The binder is a nanobody, and the surface it covers is a mostly greasy patch on a DUF1694 domain-containing protein from Bacillaceae: the end of a helix, the short loop after it and the strand that follows. All the structures and binding outcomes on this page are computed, each resting on a modelled interface score; none is measured. Residues are counted straight along each chain as shown, not by an antibody numbering scheme.

Target sequence: MARDVNEVLEHAIRGGLETKPAERRIFLTTIAERLHLALTINQVRSNVIYSEVERALKAKPNIQMFINGQLAYSDYNEYVKLAMINNIPYTVVSATTDTPFGLVIANQNMPVETNHPYIEDDIHKQDIERY

Starting binder: QVQLQESGGGLVQAGGSLRLSCAASGNIPSNSLMGWYRQAPGKEREFVAGILRDGSTFYADSVKGRFTISRDNAKNTVYLQMNSLKPEDTAVYYCAVYAPRPWDPYYYYPYWGQGTQVTVSS

Computed backbone of the complex, before any changes:
């Protein structure tokens, strides 16, 4: 059962350690308020390079990228190229199947205005349904 | 810690060539990602060329076909061969290495060199 965002905040140990274990598990160590974009595992593995990734990396200052370590390097190396082009640091987090997401782009430390950080194509819908 | 030292910059006439070198010191994993960037006066730093851990290379459109990046893993050195130079290539050129931070082996962060001036005269 997913936790309420407010419940996690009320449980919080100060702002240093994030108080939202479920969000950090789902969003590859970051939290929902910071998300610019989240791609599911099979969206990252697909033959299509999602142009939304490059736009997020170019247009948004203080960006970082997280990659699910479940993915092989060949699955995400095109996105690593985009991060290099745009001087964006990235983290390959420990492999996990506790999330449908494979790649997340987020602000390093501030909430963002993005309301809908997903690309809900058929691949996304299949990955979410099967999770 | 990672330290980078560029060399090979200078003054060259349009149409000429230069070869930049960047020696990386410290414990640099052989799979580190390396690249070249440049910054002309009054402009933002822009990507020029990169080389991935598998040896594949990629380039900015403005230099494609004229510049070649390569690396010597034994020397932890990356090179940028710049041919058919144009005045608009005039900039300070920076080497960068994407390598893990010492305290987080999963966090890849760009380390920058000091830069080397390339000036292309007409």
């Amino acid at each position: 059962m997913a936790r309420d965002v407010n419940e996690v905040l009320e449980h919080a140990i100060r702002g240093g350690l994030e108080t939202k274990p479920a969000e950090r598990r789902i969003f590859l160590t970051t939290i929902a308020e910071r998300l610019h974009l989240a791609l599911t595992i099979n969206q990252v593995r697909s033959n299509v390079i999602y142009s939304e990734v490059e736009r997020a990396l170019k247009a948004k200052p203080n960006i970082q990228m997280f990659i699910n370590g479940q993915l092989a390097y060949s699955d995400y190396n095109e996105y690593v190229k985009l991060a290099m082009i745009n001087n964006i640091p990235y983290t390959v987090v420990s492999a996990t199947t506790d999330t449908p997401f494979g790649l997340v782009i987020a602000n390093q430390n501030m909430p963002v205005e993005t309301n809908h950080p997903y690309i809900e194509d058929d691949i996304h819908k299949q990955d979410i349904e099967r999770y | 810690q990672v330290q980078l030292q560029e060399s090979g910059g200078g003054l060259v006439q349009a149409g000429g060539s230069l070869r930049l070198s960047c020696a990386a010191s410290g414990n640099i994993p052989s799979n580190s990602l390396m690249g070249w960037y440049r910054q002309a006066p009054g402009k933002e730093r822009e990507f020029v060329a990169g080389i991935l851990r598998d040896g594949s290379t990629f380039y900015a459109d403005s230099v494609k076909g004229r510049f070649t990046i390569s690396r010597d893993n034994a020397k932890n050195t990356v090179y940028l061969q710049m041919n058919s130079l144009k005045p608009e290539d005039t900039a300070v050129y920076y080497c960068a290495v994407y390598a893990p931070r010492p305290w987080d082996p999963y966090y890849y962060y760009p380390y920058w060199g000091q830069g080397t001036q390339v000036t292309v005269s007409s």

On the target, the helix supplies Y73, Y76, N77, V80, K81, A83, M84 and I85, the loop N87, I88 and P89, and the strand Y90, T91 and V92. The binder's CDR3 does much of the work. Y98 packs against M84, I88 and Y90 and hydrogen-bonds to the backbone of A83 and I88, while the backbones of Y106 and Y108 pair with those of the target's V92 and Y90. L33 in CDR1 sits on M84 and Y90. In CDR2, L52 lies on K81, R53 on Y73, and F58 on K81, M84 and I85. The framework adds Y37, F47 and W112 around the target's I85 and N87.

The first mutant is Y98N + A99V + Y108N. It changes two of the CDR3 tyrosines just described, plus A99, which has no steady contact with the target. The three together render the binder much less potent at binding the target, by prediction. The model settles on no reliable placement for the new residues, so their contacts can't be read. Asparagine is smaller than tyrosine and has no aromatic ring, which probably costs greasy contact with M84 and Y90.

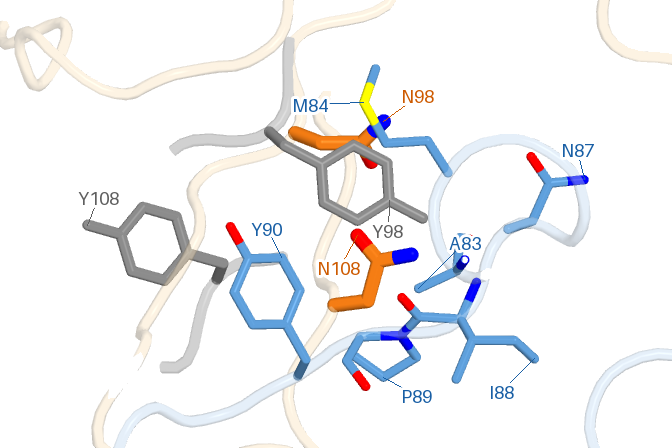
Y98N and Y108N laid onto the earlier design's pose, with the old side chains gray, the new ones orange and target residues including M84, I88 and Y90 blue. In every panel, a dashed line is a polar contact in that particular model; the text goes by what most predictions agree on, which may be fewer bonds.

L52I + Y98D + Y109W goes into the same starting design. L52 rests on K81, Y98 fills its pocket by M84, I88 and Y90, and Y109 only grazes P89. For this mutant, we'd expect binding to be far weaker than the working design's. Again the pose is too uncertain to read. A likely contributor is aspartate at 98, which puts a negative charge where an aromatic ring sits among greasy neighbours.

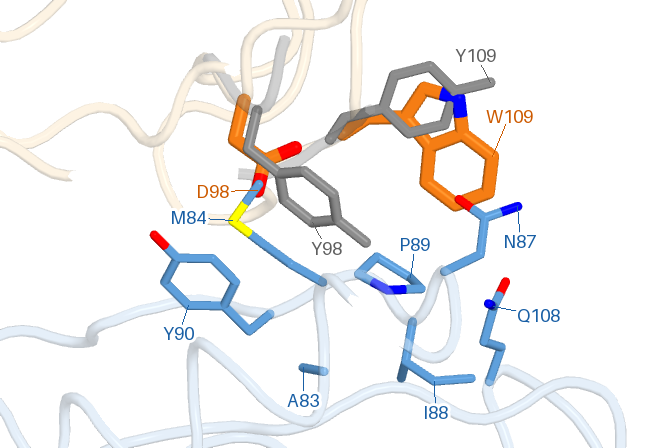
Y98D and Y109W beside target residues including M84, I88, P89 and Y90.

The mutant F58L + Y98R + Y108H touches three aromatic residues: F58 on K81, M84 and I85, Y98 in its usual place, and Y108 packed on Y90 with its backbone paired there. If the binder takes on all three substitutions, its engagement with the target will likely be badly impaired. No dependable pose comes out. Arginine at 98 is long and charged, a poor match for the greasy surroundings, though the trio doesn't show how much each change costs.

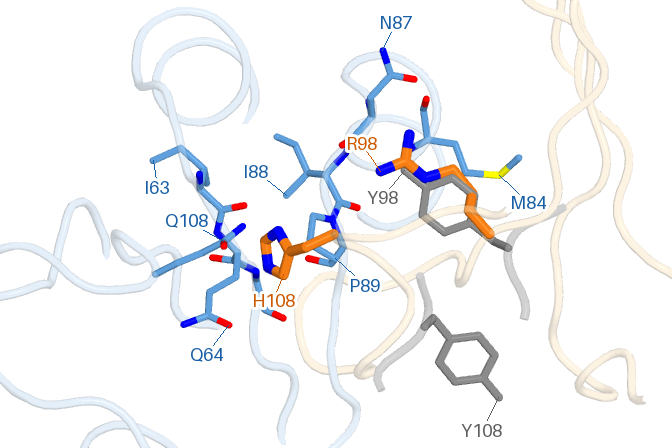
Y98R and Y108H laid onto the earlier design's pose, near target residues including M84, I88 and P89.

Y106V is a single substitution in CDR3, at a residue whose listed contact is backbone pairing with V92. Note on Y106V: predicted binding stays about where it is, and the working design is left unchanged. V106 keeps the backbone pairing and also packs on T91. The tyrosine side chain seems dispensable here, since the contact that persists doesn't depend on it.

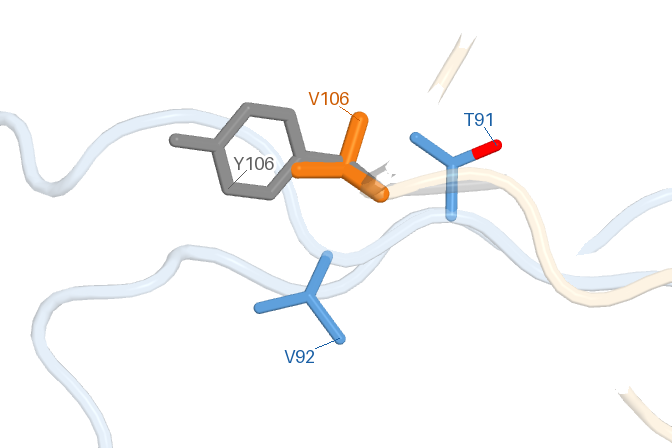
Y106V beside the target's T91 and V92.

L52I + R53F + Y108H alters two CDR2 residues, L52 on K81 and R53 on Y73, along with Y108 on Y90. By prediction, this mutant should bind the target less tightly than the working design. Yet every listed contact survives: I52 still rests on K81, F53 on Y73, and H108 keeps both its packing and its backbone pairing with Y90. The contacts don't explain the loss, or say which substitution carries it.

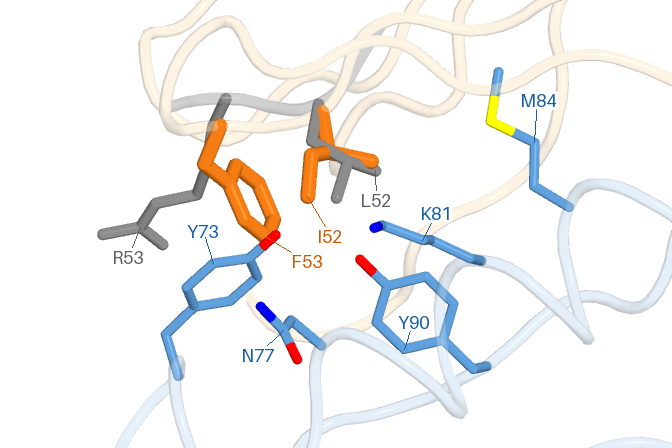
L52I and R53F, with target residues including Y73, N77 and K81.

D104N + Y106G returns to the far part of CDR3. D104 has no steady contact with the target, and Y106 pairs with V92 through its backbone. The pair renders the binder more potent at binding the target, by prediction, and becomes the working design. N104 still makes no steady contact, G106 keeps the pairing with V92, and neighbouring Y107 now packs on T91 as well as P89. Losing the bulky side chain at 106 may give the loop more room, but D104N changes too, so the credit can't be assigned.

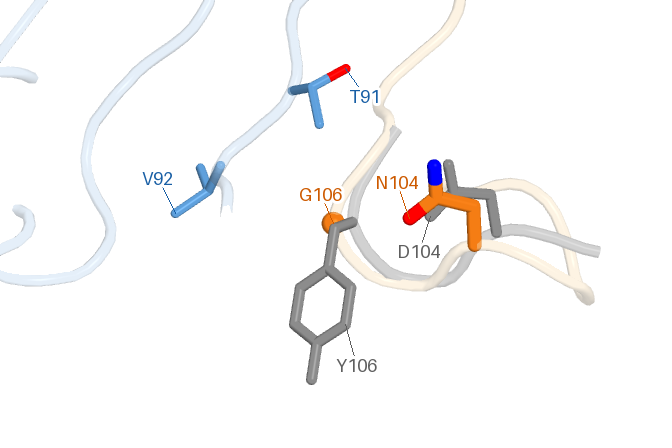
Y106G and D104N beside the target's T91 and V92.

I28V + L33P + Y107L spans CDR1 and CDR3. I28 has no steady contact, L33 sits on M84 and Y90, and Y107 packs on P89 and T91. For this mutant, we'd expect binding to be stronger than the working design's, so all three substitutions are carried forward. The contacts actually thin out: P33 keeps M84 but lets go of Y90, and L107 merely brushes P89, Y90 and T91. Nothing in that list accounts for the predicted gain.

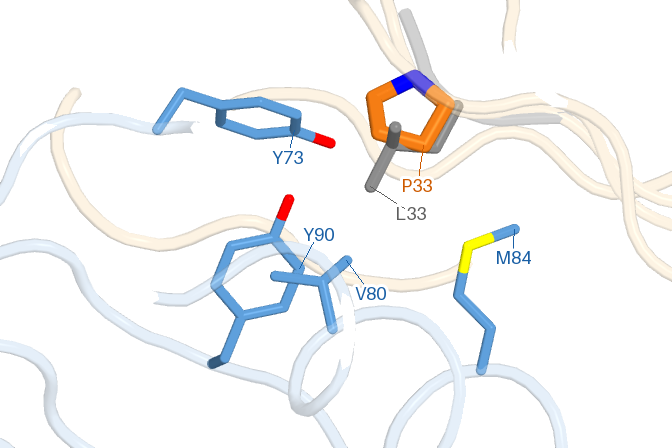
L33P, with target residues including M84 and Y90.

P33L + L52N + Y98G puts the original leucine back at 33, where proline now packs on M84. It also changes L52, which at this point reaches Y73, N77 and K81, and Y98. If the binder takes on this set, its engagement with the target will likely be severely impaired. The model offers no trustworthy pose. Glycine at 98 has no side chain to fill the space or make the tyrosine's hydrogen bonds, which is probably part of the cost.

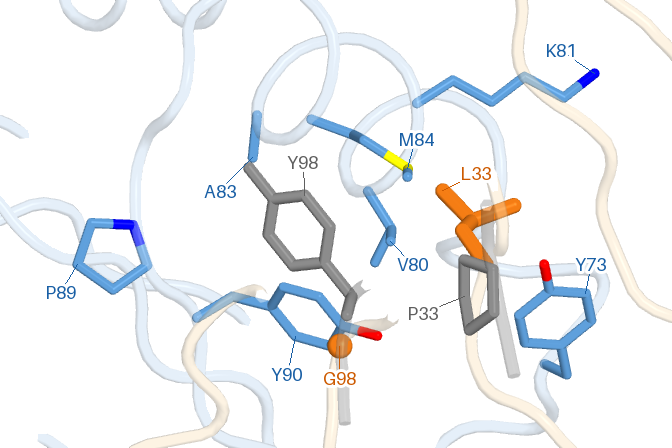
Y98G and P33L near target residues including M84, P89 and Y90.

D54Y + F58Y + G106L covers D54, which packs on Y73, F58 on its K81, M84 and I85 patch, and the glycine at 106. Note on this mutant: predicted binding goes down sharply. Y54 still packs on Y73 and L106 still pairs with V92, but Y58 keeps only K81 and I85, losing M84. Tyrosine's added hydroxyl may suit that greasy spot less well than plain phenylalanine, though the other two substitutions could matter as much.

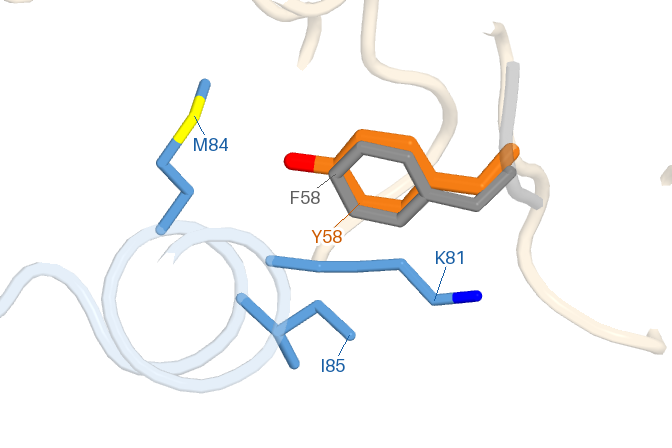
F58Y beside the target's K81, M84 and I85.

F58M + Y98I + Y108D replaces three aromatic residues at once, all with the contacts already described. The mutant should, by prediction, bind the target far less tightly than the working design. No pose is firm enough to interpret. Isoleucine at 98 is greasy but lacks both the ring and the hydroxyl, and aspartate at 108 brings a charge up against Y90. Either could plausibly hurt.

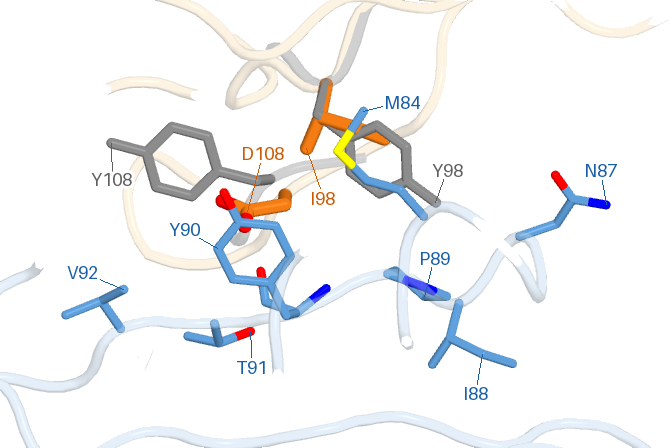
Y98I and Y108D laid onto the earlier design's pose, near target residues including M84, I88 and Y90.

R101P is a single substitution at a CDR3 residue with no steady contact with the target. It renders the binder more potent at binding the target, by prediction, and is carried forward. P101 makes no steady contact either, and Y98 even stops packing on I88. Direct contacts therefore don't explain the gain. Proline is stiffer than arginine, so a steadier loop is one possibility.

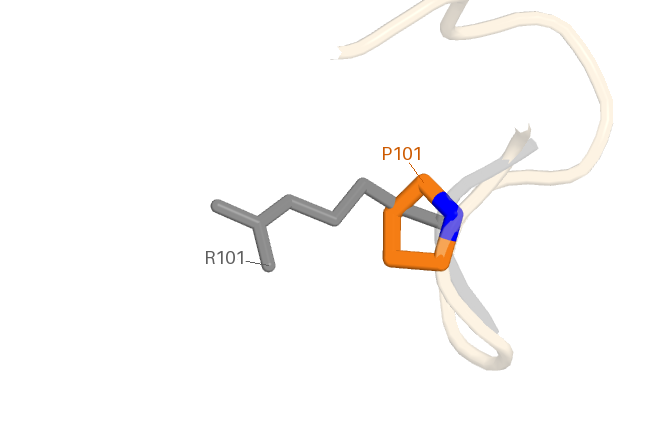
R101P, with no target residue close enough to be drawn.

G35Y + R53W pairs a CDR1 glycine that just grazes M84 with R53, which packs on Y73. For this mutant, we'd expect binding to be weaker than the working design's. The contact list grows all the same: Y35 packs on M84 and hydrogen-bonds to N87, W53 stays on Y73, Y37 gains hydrogen bonds to the backbone of I85 and N87, and L52 reaches M84. Two much larger side chains may strain the fit, but the contacts alone don't show it.

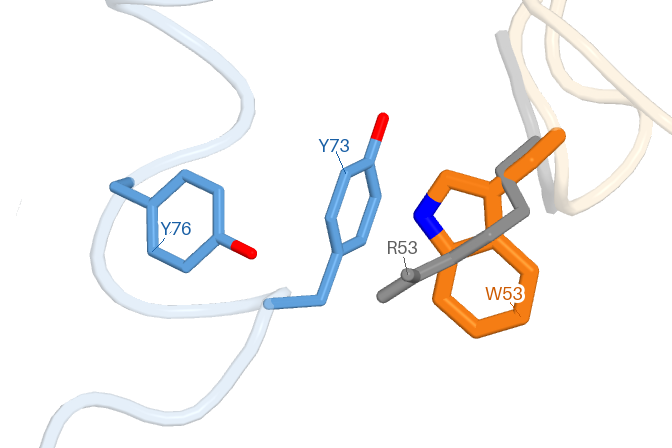
R53W beside the target's Y73 and Y76.

P33R + L52F alters P33 on M84 and L52 on K81. If the binder takes on both, its engagement with the target will likely be heavily impaired. The new side chains do reach the target: R33 packs on M84 and hydrogen-bonds to Y90, and F52 spreads over Y73, V80, K81 and M84. Meanwhile R53 and D54 come off Y73, and P110 comes off P89. The bulkier residues may be pushing their neighbours out of place.

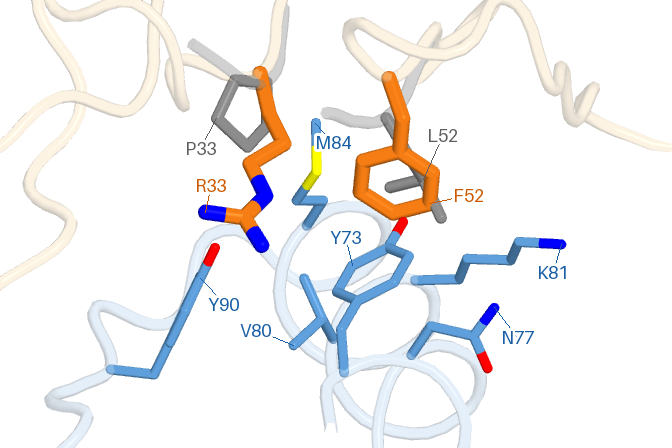
L52F and P33R, with target residues including Y73, K81, M84 and Y90.

P33W + D54S again changes P33 on M84, this time with D54, which packs on Y73. Note on this mutant: predicted binding goes down by a wide margin. W33 packs on Y73, M84 and Y90 and hydrogen-bonds to Y73, but S54 has no steady contact, and R53 and P110 lose their hold on Y73 and P89. As with the arginine, size at 33 may come at the neighbours' expense.

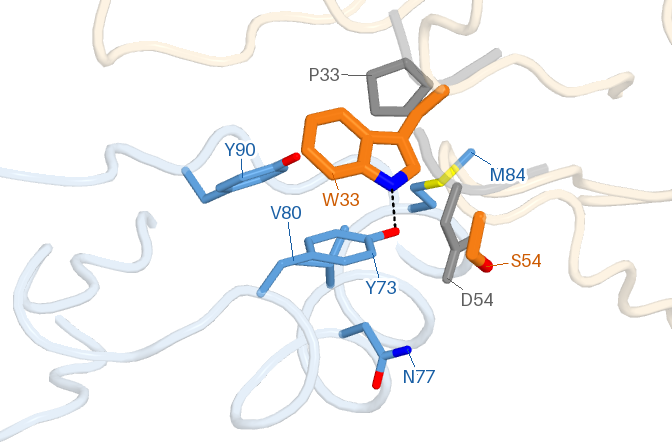
P33W and D54S, with target residues including Y73, M84 and Y90.

N104S + Y108H affects N104, which barely reaches T91, and Y108, packed on and paired with Y90. This mutant should bind the target about as well as the working design, by prediction, so nothing is carried forward. H108 keeps both contacts with Y90, S104 has none that is steady, and Y98 loses its hydrogen bond to the backbone of I88. Histidine is also aromatic, which may be why it can stand in at 108.

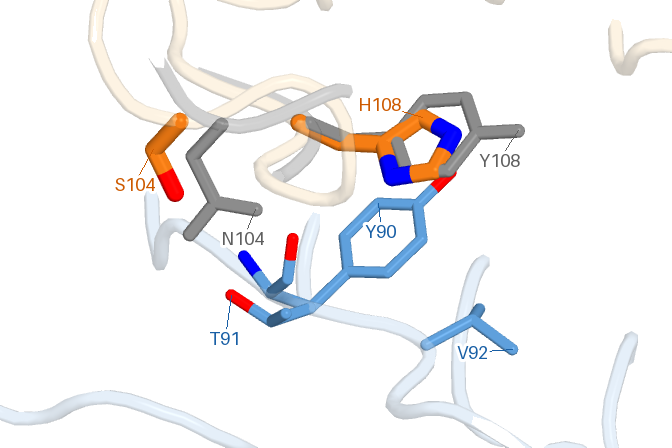
Y108H and N104S beside the target's Y90, T91 and V92.

L52M + Y98K + Y108R changes L52 on K81, Y98, which packs on M84 and Y90 and hydrogen-bonds to the backbone of I88, and Y108 on Y90. Together they render the binder far less potent at binding the target, by prediction. On paper little is lost: K98 and R108 keep the listed contacts of the tyrosines, and M52 adds Y73, N77 and V80. Two new positive charges near the target's K81 and its greasy surface may be unwelcome.

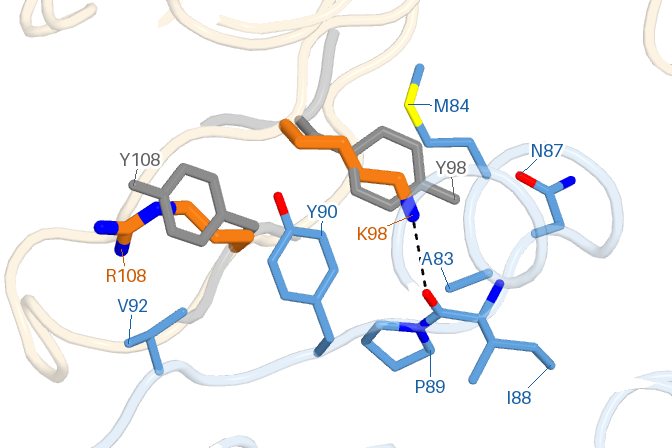
Y98K and Y108R, with target residues including M84, I88 and Y90.

The best design overall is thus the working design set by R101P. It differs from the start by I28V, L33P, R101P, D104N, Y106G and Y107L, and its predicted binding is far better than the starting binder's.

Best binder: QVQLQESGGGLVQAGGSLRLSCAASGNVPSNSPMGWYRQAPGKEREFVAGILRDGSTFYADSVKGRFTISRDNAKNTVYLQMNSLKPEDTAVYYCAVYAPPPWNPGLYYPYWGQGTQVTVSS

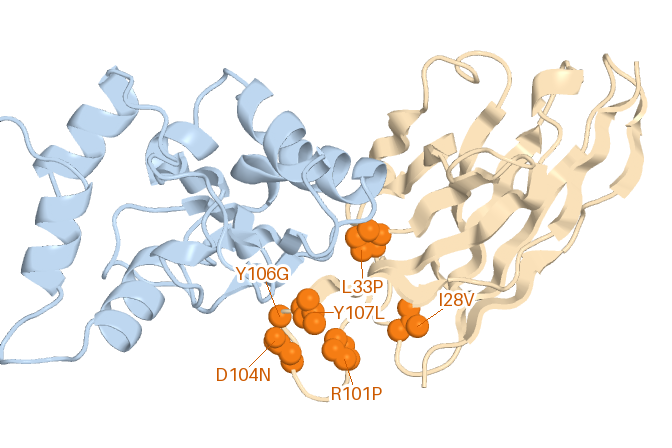
The whole complex, target pale blue and binder pale orange, with the side chains that differ from the start as orange spheres.

What the predictions favor for this target is an aromatic CDR3 anchor on a greasy patch. Y98 is the clearest case: asparagine, aspartate, arginine, glycine, isoleucine and lysine all come with large predicted losses, though never alone. Keep a tyrosine there, against M84 and Y90. Position 108 wants an aromatic side chain on Y90; histidine passes in one pairing, while asparagine, aspartate and arginine appear only in mutants that do much worse. At 106 the backbone pairing with V92 matters more than the side chain, and glycine sits in the best design.

In CDR2, the safest choices are F58 on K81, M84 and I85, L52 on K81, and R53 and D54 on Y73. Every substitution tried at these four comes in a losing set, so the case for each is suggestive, not isolated. At 33, compact proline on M84 is favored over arginine or tryptophan, again with other changes alongside. Avoid charge at 98 and 108 and extra bulk at 33, and don't judge a substitution by contact count alone: several mutants here gain contacts and are still predicted to bind worse.